Side-chain requirements of a minibinder for an Enterovibrio RNA 2',3'-cyclic phosphodiesterase

A protein surface made of strands and loops poses a mixed chemical problem: a partner must cover its nonpolar side chains while replacing the hydrogen bonds that its exposed backbone made with water. Such a site on the RNA 2',3'-cyclic phosphodiesterase from Enterovibrio was the target for a helical, 64-residue minibinder. All structures and binding changes described here were computed from predicted interfaces, and none was measured.

Target sequence: MSATQRLFFAVDLKDAVNAKSREKIIALKASLSHEGRAIPDDNLHLTLAFLGNVSAEQYRQCCDAADAIRARSFQLQTTQTGYFNKPEIRWLGIAPSSSLLTLARQVQTIRRDVLGLPDEHQYLPHISLLRKALPSAQEQMLSVQLHVSRFGLYAQSLEKKVLVCAIPALIIGHCRADRFPNTL

Starting binder sequence: MEERSASENYKLMYAIFEEFLELIEEKGGEEAEKLYSEGLAEFNKLNEEAFLEKLRELKKELEQ

Structure prediction before any mutation:
């Protein structure tokens, strides 16, 4: 196997502490599923950074760099649905969090230092719900709390007929399970 | 002036918040905590225009 994998860092929603919030997000997604192609429940996630195709050696280097990140756990709040026209995604938004943006910046240094990639422009945190989604006249509100105590490196599956983000857990980068520090 | 879409407001909100996050990290303390809490409260009301205006005001105050 010499082919590179398309990778990204993300927080999945499967931690037990998030079970009630995850159920509500799944219910929201189900209520919208006639407007697009639903992201599978197991693939719901909050992307931190996209890495693209990497070599086996770069994969290992990204894992090592991610394992070196030190952060305290934090809470997030969801807000309402939104829509990106390209690539036609309906998503659930996240209230601004200094902790989340700080973690995303740390992960961006992996892109720069390990992969030689420029920083991604504008990070827009969101949880994708539908792909190939139709625009909607009205956004729906869902305010639930998500606890973030870990993140991981995930592979995107490329399938000819199915446009889903299929993500096996390949490794775990860790946000330490700790109390939030002062809010900056 | 046209109304911005919810997604355009979301992008603008994050752009403003990123700029003033650097300022919050520089100044720290009670002012940064207050600012974050006020921003989050406006998000919870889901009044995006009021939230954006509040962030602009607070960003200006912090830049002084």
């Amino acid at each position: 196997m010499s082919a590179t994998q398309r990778l990204f860092f993300a927080v999945d929603l499967k931690d037990a502490v998030n079970a009630k919030s995850r159920e509500k997000i799944i219910a929201l997604k189900a209520s919208l599923s006639h407007e697009g192609r639903a992201i599978p429940d197991d693939n719901l996630h909050l992307t931190l950074a996209f890495l693209g195709n990497v070599s086996a050696e770069q994969y290992r280097q990204c894992c090592d760099a991610a394992d070196a990140i030190r952060a305290r756990s934090f809470q997030l709040q969801t807000t309402q649905t939104g829509y990106f026209n390209k690539p036609e995604i309906r998503w659930l938004g996240i209230a601004p969090s200094s902790s989340l943006l700080t973690l995303a910046r740390q992960v961006q240094t992996i892109r720069r230092d390990v992969l030689g990639l420029p920083d991604e422009h504008q990070y827009l945190p969101h949880i994708s719900l539908l792909r190939k989604a139709l625009p909607s006249a009205q956004e729906q509100m869902l305010s639930v709390q998500l606890h973030v105590s870990r993140f991981g490196l995930y592979a995107q599956s490329l399938e000819k007929k199915v446009l889903v983000c299929a993500i096996p857990a390949l490794i775990i980068g860790h946000c330490r399970a700790d109390r939030f520090p002062n809010t900056l | 002036m046209e109304e911005r879409s919810a997604s355009e407001n979301y992008k603008l909100m994050y752009a403003i918040f990123e700029e003033f996050l650097e300022l919050i990290e520089e100044k720290g303390g009670e002012e940064a905590e207050k600012l974050y809490s006020e921003g989050l409260a406006e998000f919870n009301k889901l009044n995006e225009e009021a939230f954006l205006e509040k962030l602009r005001e607070l960003k200006k105050e912090l830049e002084q």

Each mutant was made from, and compared with, the working design, meaning the best binder up to that point.

The first mutation was Y10F. Binder Tyr10, in helix 1, lay against target Trp91, Gly93 and Leu124 and hydrogen-bonded to the backbone of Ile94 and Pro125. By the model's reckoning, the mutant was a weaker binder than the working design. It could not be placed reliably on the target. Because phenylalanine lacks only the hydroxyl, the loss probably reflected that group's hydrogen bonding.

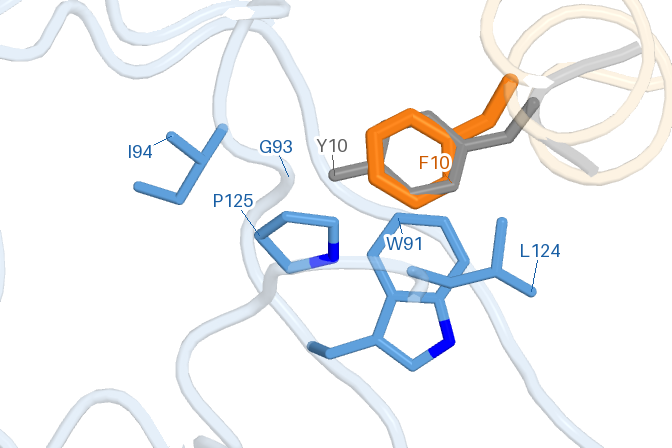
Y10F beside target Trp91, Gly93, Ile94, Leu124 and Pro125, with the old side chain gray, the new one orange and target residues blue. These views use one predicted model apiece and draw its polar contacts as dashes; the description keeps to bonds found in a majority of the models.

Y10V replaced the same tyrosine, with its ring packing and backbone hydrogen bonds, by a small branched residue. The predicted effect was unfavorable. Again no dependable binding geometry emerged. Valine offers neither ring nor hydroxyl and presumably could not reach the target backbone, and Tyr10 was retained.

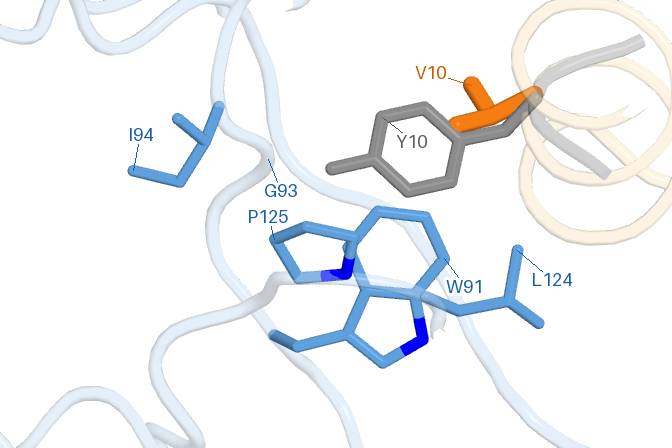
Y10V laid onto the earlier design's pose, with target Trp91, Gly93, Ile94, Leu124 and Pro125.

Y14W lay one helical turn along, where binder Tyr14 hydrogen-bonded to the backbone of target Ile94 and Ala95 and contacted Pro96, Leu101, Leu124 and Pro125. The mutation strengthened modelled binding and was carried forward. Trp14 kept the bond to Ile94 and rested against target Ile94, Ala95, Pro96, Leu124 and Pro125, while binder Ser7 and Glu18 gained contacts with target Trp91 and Leu101, respectively. The indole likely suited this patch by covering more nonpolar surface while still supplying a hydrogen-bond donor.

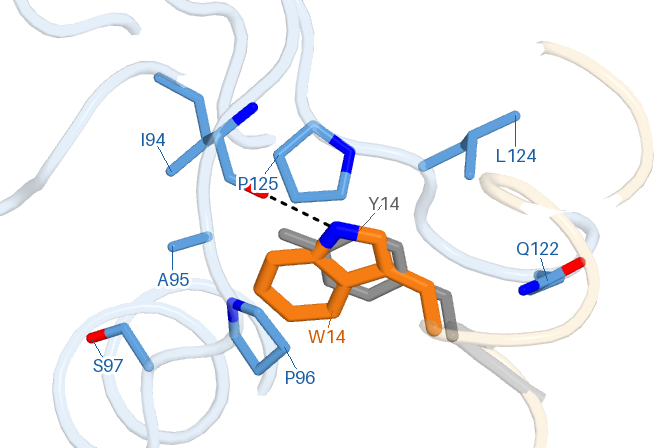
Y14W among target residues including Ile94, Ala95, Pro96, Leu124 and Pro125.

K11Q and E33W were introduced together. Binder Lys11 touched target Leu124 and bonded through its own backbone to Gln122, whereas binder Glu33, in helix 2, had no persistent partner. Computed binding was weaker than that of the working design, and the pair was dropped. The complex was too uncertain to interpret, and neither mutation could be blamed individually.

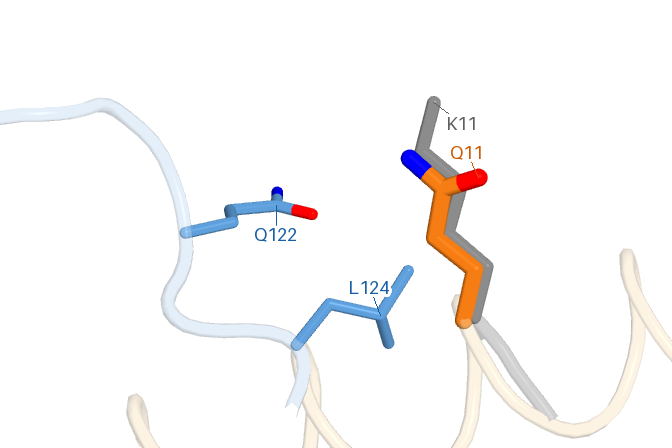
K11Q with target Gln122 and Leu124.

A6P altered an alanine early in helix 1 that only grazed target Gln80 and Glu139. The mutant showed essentially no change in predicted affinity and was not adopted. Pro6 sat against target Glu139, and binder Lys11 gained contact with target Phe84. Proline is often tolerated near the start of a helix, which may explain the neutral result.

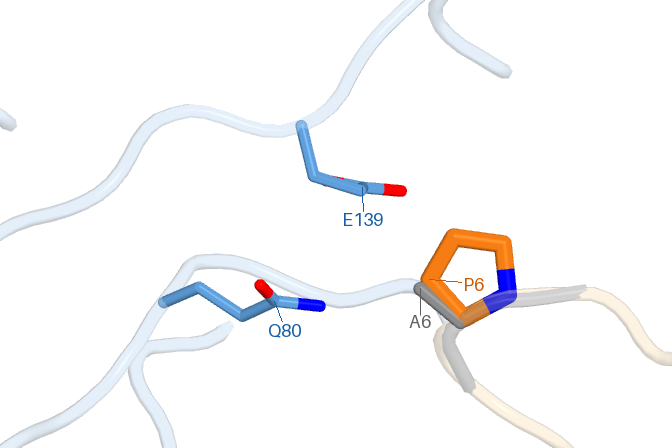
A6P with target Gln80 and Glu139.

A15G and E48K changed two peripheral binder residues: Ala15 in helix 1 brushed target Gln122, and Glu48 in helix 3 brushed target Gln80. The model judged this mutant a weaker binder than the working design. Gly15 kept its marginal contact and Lys48 had no lasting one, but binder Ser7 lost target Trp91, and binder Tyr10 and Trp14 both lost target Leu124. Glycine may have loosened the main binding helix, although the charge reversal could also have contributed.

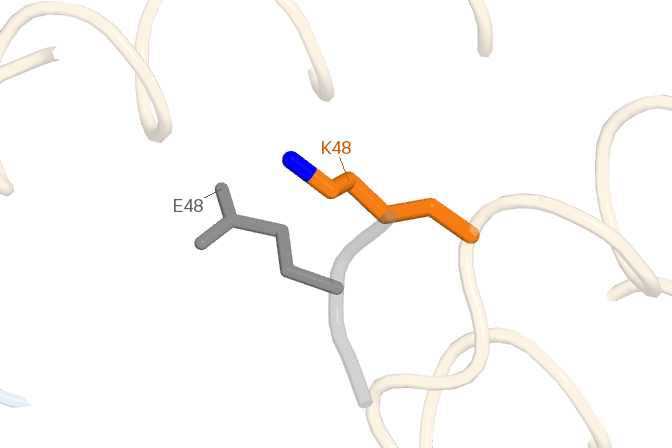
E48K, with the old binder laid onto the new pose and no target residue near enough to draw.

E18S and I24V were paired in helix 1, where Glu18 lay against target Leu101 and Ile24 made no regular contact. The combination was predicted to be favorable, and both mutations entered the working design. Neither new residue engaged the target consistently. Binder Tyr10 gained a hydrogen bond to target Thr79 and packing with Thr79 and Gln80, giving up Leu124 and the bond to Pro125, while binder Ser7 lost target Trp91. Removing a carboxylate from beside a leucine may have helped, but the two mutations were never separated.

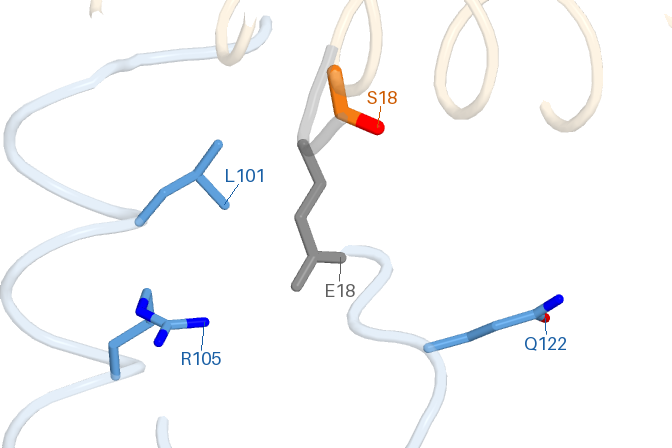
E18S with target Leu101, Arg105 and Gln122.

L40Y enlarged a helix 2 leucine that lightly touched target Ala95 and Pro96. Its computed effect was to weaken binding, so leucine stayed. Tyr40 pressed against target Pro96, while binder Leu46 lost contact with target Gln80. The bulkier ring may have shifted the way this side of the binder met the target.

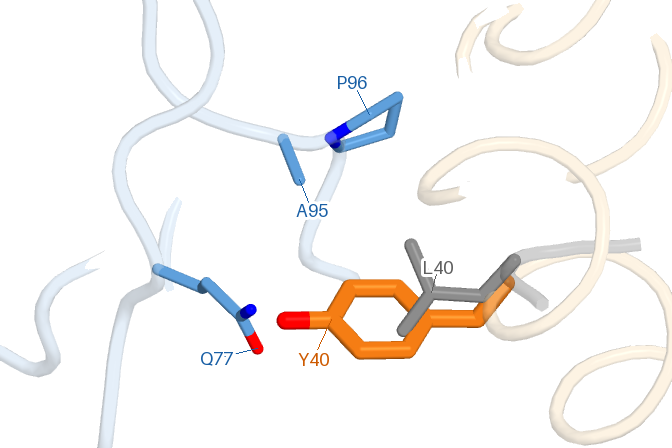
L40Y with target Gln77, Ala95 and Pro96.

L21N placed a polar amide where binder Leu21, in helix 1, met target Ser98. Predicted binding was on par with that of the working design, which stayed unchanged. Asn21 contacted target Ser98 and Leu101, and binder Trp14 gained packing with target Ile94. Binder Tyr10 exchanged target Thr79 and Gln80 for its earlier partners, Leu124 and Pro125. These changes apparently balanced, suggesting that position 21 did not require a hydrophobic residue.

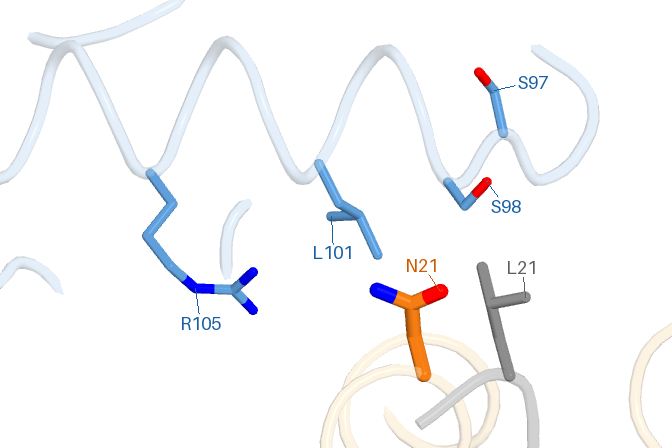
L21N with target Ser97, Ser98, Leu101 and Arg105.

E48F replaced the helix 3 glutamate, which by then had no sustained contact with the target. The mutant showed a gain in predicted affinity and became the working design. Phe48 formed no stable contact either. Elsewhere, binder Ser7 gained target Glu139, binder Lys11 gained target Trp91, and binder Tyr36 moved its hydrogen bond from the backbone of target Pro96 to that of Ser98. Binder Phe43 and Leu46 lost target Ala95 and Gln80, respectively. The benefit was presumably indirect, and the contacts did not clearly explain it.

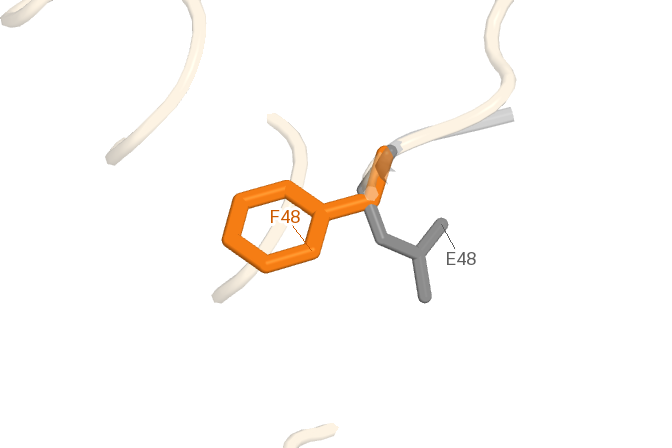
E48F, with no target residue near enough to draw.

K11Q was next made alone. In this background binder Lys11 hydrogen-bonded to the backbone of target Tyr83 and lay against Phe84, Trp91 and Leu124. According to the model, the mutant was a stronger binder than the working design, and it was kept. Gln11 preserved all these contacts, so a neutral amide may simply have been cheaper than a charge to bury among nonpolar groups. The earlier loss with K11Q and E33W could therefore have come from E33W or from the different background.

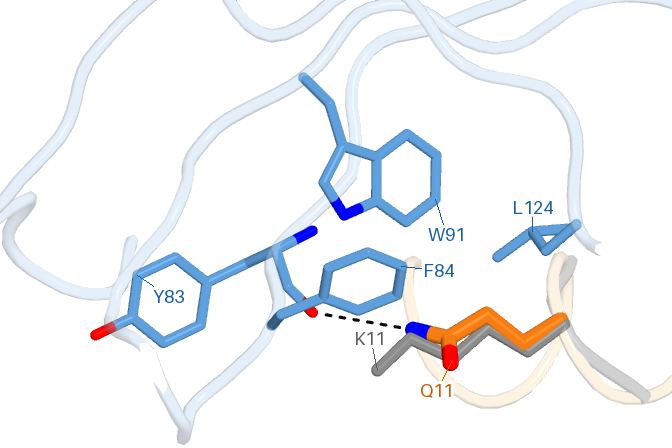
K11Q with target Tyr83, Phe84, Trp91 and Leu124.

S7E put a longer, charged side chain where binder Ser7 sat against target Gly82 and hydrogen-bonded to the backbone of Tyr83. The prediction was strongly unfavorable. The mutant had no trustworthy placement on the target. Glutamate was probably too large, and too costly to desolvate, for so close an approach to the strand.

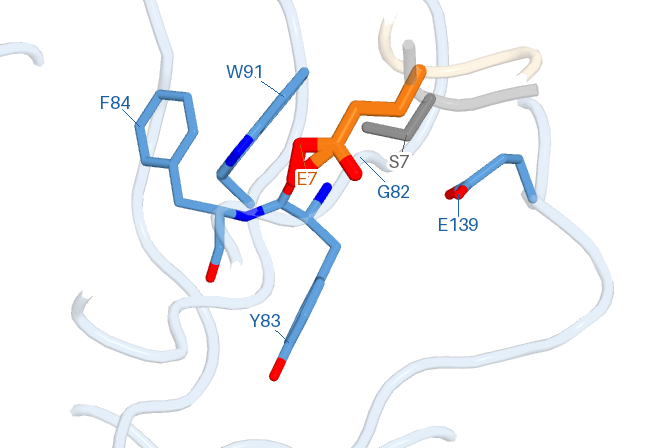
S7E with target Gly82, Tyr83, Phe84, Trp91 and Glu139.

Y10I and Q11L made two neighboring binder positions aliphatic. Tyr10 had hydrogen-bonded to target Thr79 and the Ile94 backbone while contacting Thr79, Gln80, Trp91 and Gly93; Gln11 had bonded to the target Tyr83 backbone beside Phe84, Trp91 and Leu124. Modelled binding was far weaker than that of the working design. No well-defined complex was obtained. Neither new side chain could form hydrogen bonds, a plausible cause, though the share of each was unknown.

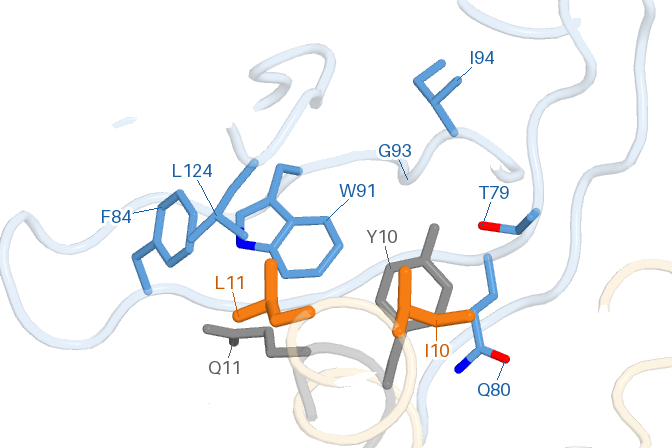
Y10I and Q11L among target residues including Thr79, Phe84, Trp91, Ile94 and Leu124.

L46Y changed a binder loop residue that rested on target Thr79 and Met141. The mutation weakened predicted binding and was discarded. Tyr46 touched the same residues, so the contacts left the result unexplained; a rigid, polar-tipped ring may have fitted less well than leucine.

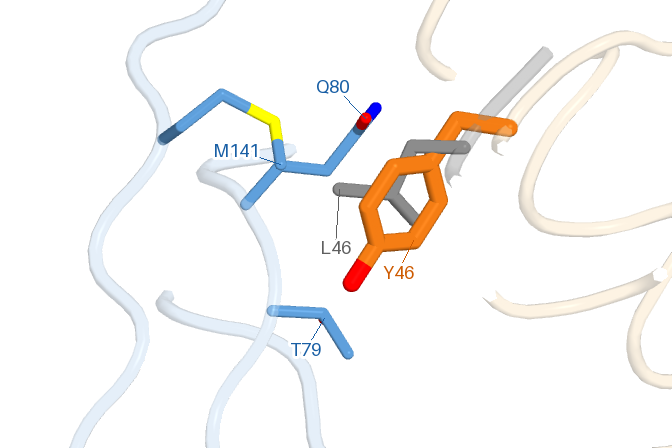
L46Y with target Thr79, Gln80 and Met141.

Q11R and F17E introduced opposite charges into helix 1. Binder Gln11 had engaged target Tyr83, Phe84, Trp91 and Leu124, and binder Phe17 had covered target Pro96. The result was a large loss in computed affinity. The binder's position became uncertain. Both mutations put charge against nonpolar surface, and either or both could have been responsible.

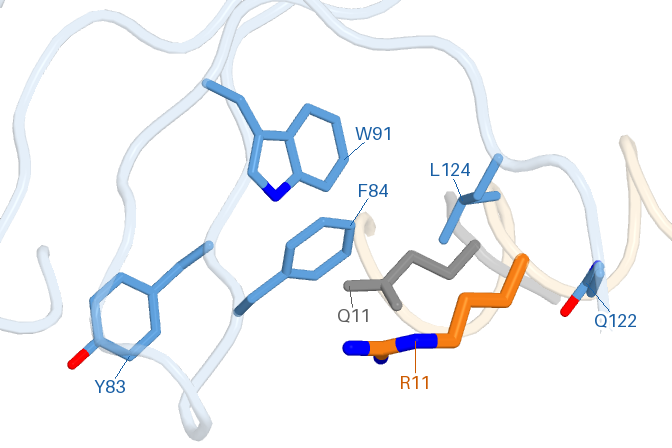
Q11R with target Tyr83, Phe84, Trp91, Gln122 and Leu124.

S7G removed the serine side chain that met target Gly82 and the Tyr83 backbone. The model rated this mutant a far weaker binder than the working design. Gly7 held no consistent contact with the target. Loss of the hydrogen bond, perhaps compounded by a more flexible helix, was the likely reason. Together with S7E, this suggested a need for a small side chain able to hydrogen-bond.

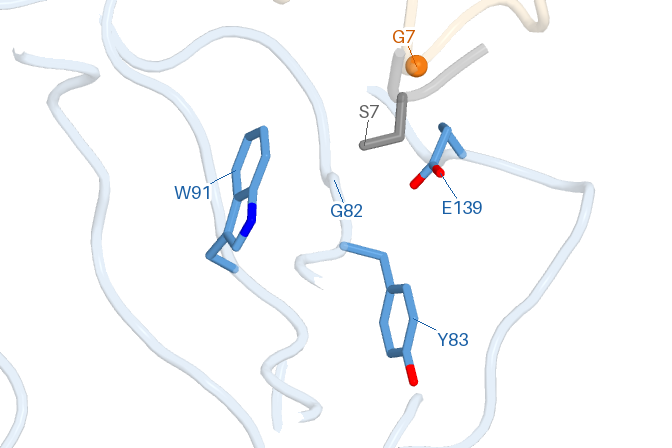
S7G with target Gly82, Tyr83, Trp91 and Glu139.

The best design overall carried K11Q, Y14W, E18S, I24V and E48F. It was predicted to bind far better than the starting design, and its interface was modelled with confidence.

Final binder sequence: MEERSASENYQLMWAIFSEFLELVEEKGGEEAEKLYSEGLAEFNKLNFEAFLEKLRELKKELEQ

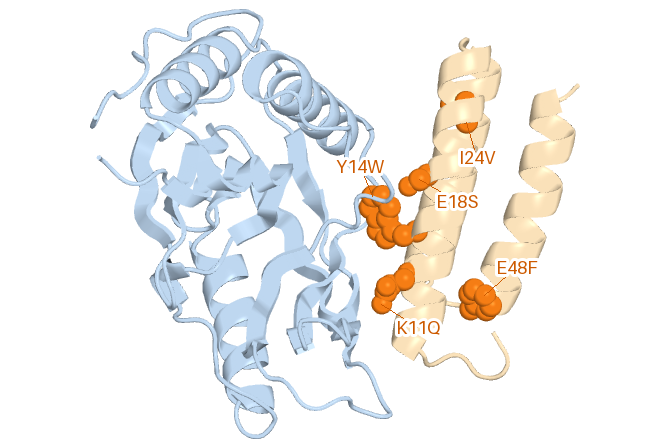
The whole final complex, with the target pale blue, the binder pale orange and side chains that differ from the start as orange spheres.

The predictions favored an interface carried by binder positions 7, 10, 11 and 14, each combining packing with a hydrogen bond to the target backbone. They favored a small serine at 7 and a neutral glutamine at 11 for target Tyr83, a tyrosine with its hydroxyl at 10 for target Thr79 and Ile94, and a broad tryptophan at 14 for target Ile94 and the surface between Pro96 and Pro125. Around this core, binder Phe17, Leu40 and Phe43 covered target Pro96, binder Leu46 met target Thr79 and Met141, binder Tyr36 bonded to the target Ser98 backbone, and binder Glu25 formed a salt bridge with target Arg105. Outside direct contact, the model preferred binder Phe48 and the pair of Ser18 and Val24.

The changes to avoid in the binder, by these predictions, were glutamate or glycine at 7, loss of the hydroxyl at 10, and tyrosine in place of leucine at 40 or 46. Charge at 11 also appeared unfavorable, as it may be at 17, although that position was changed only in a double mutant.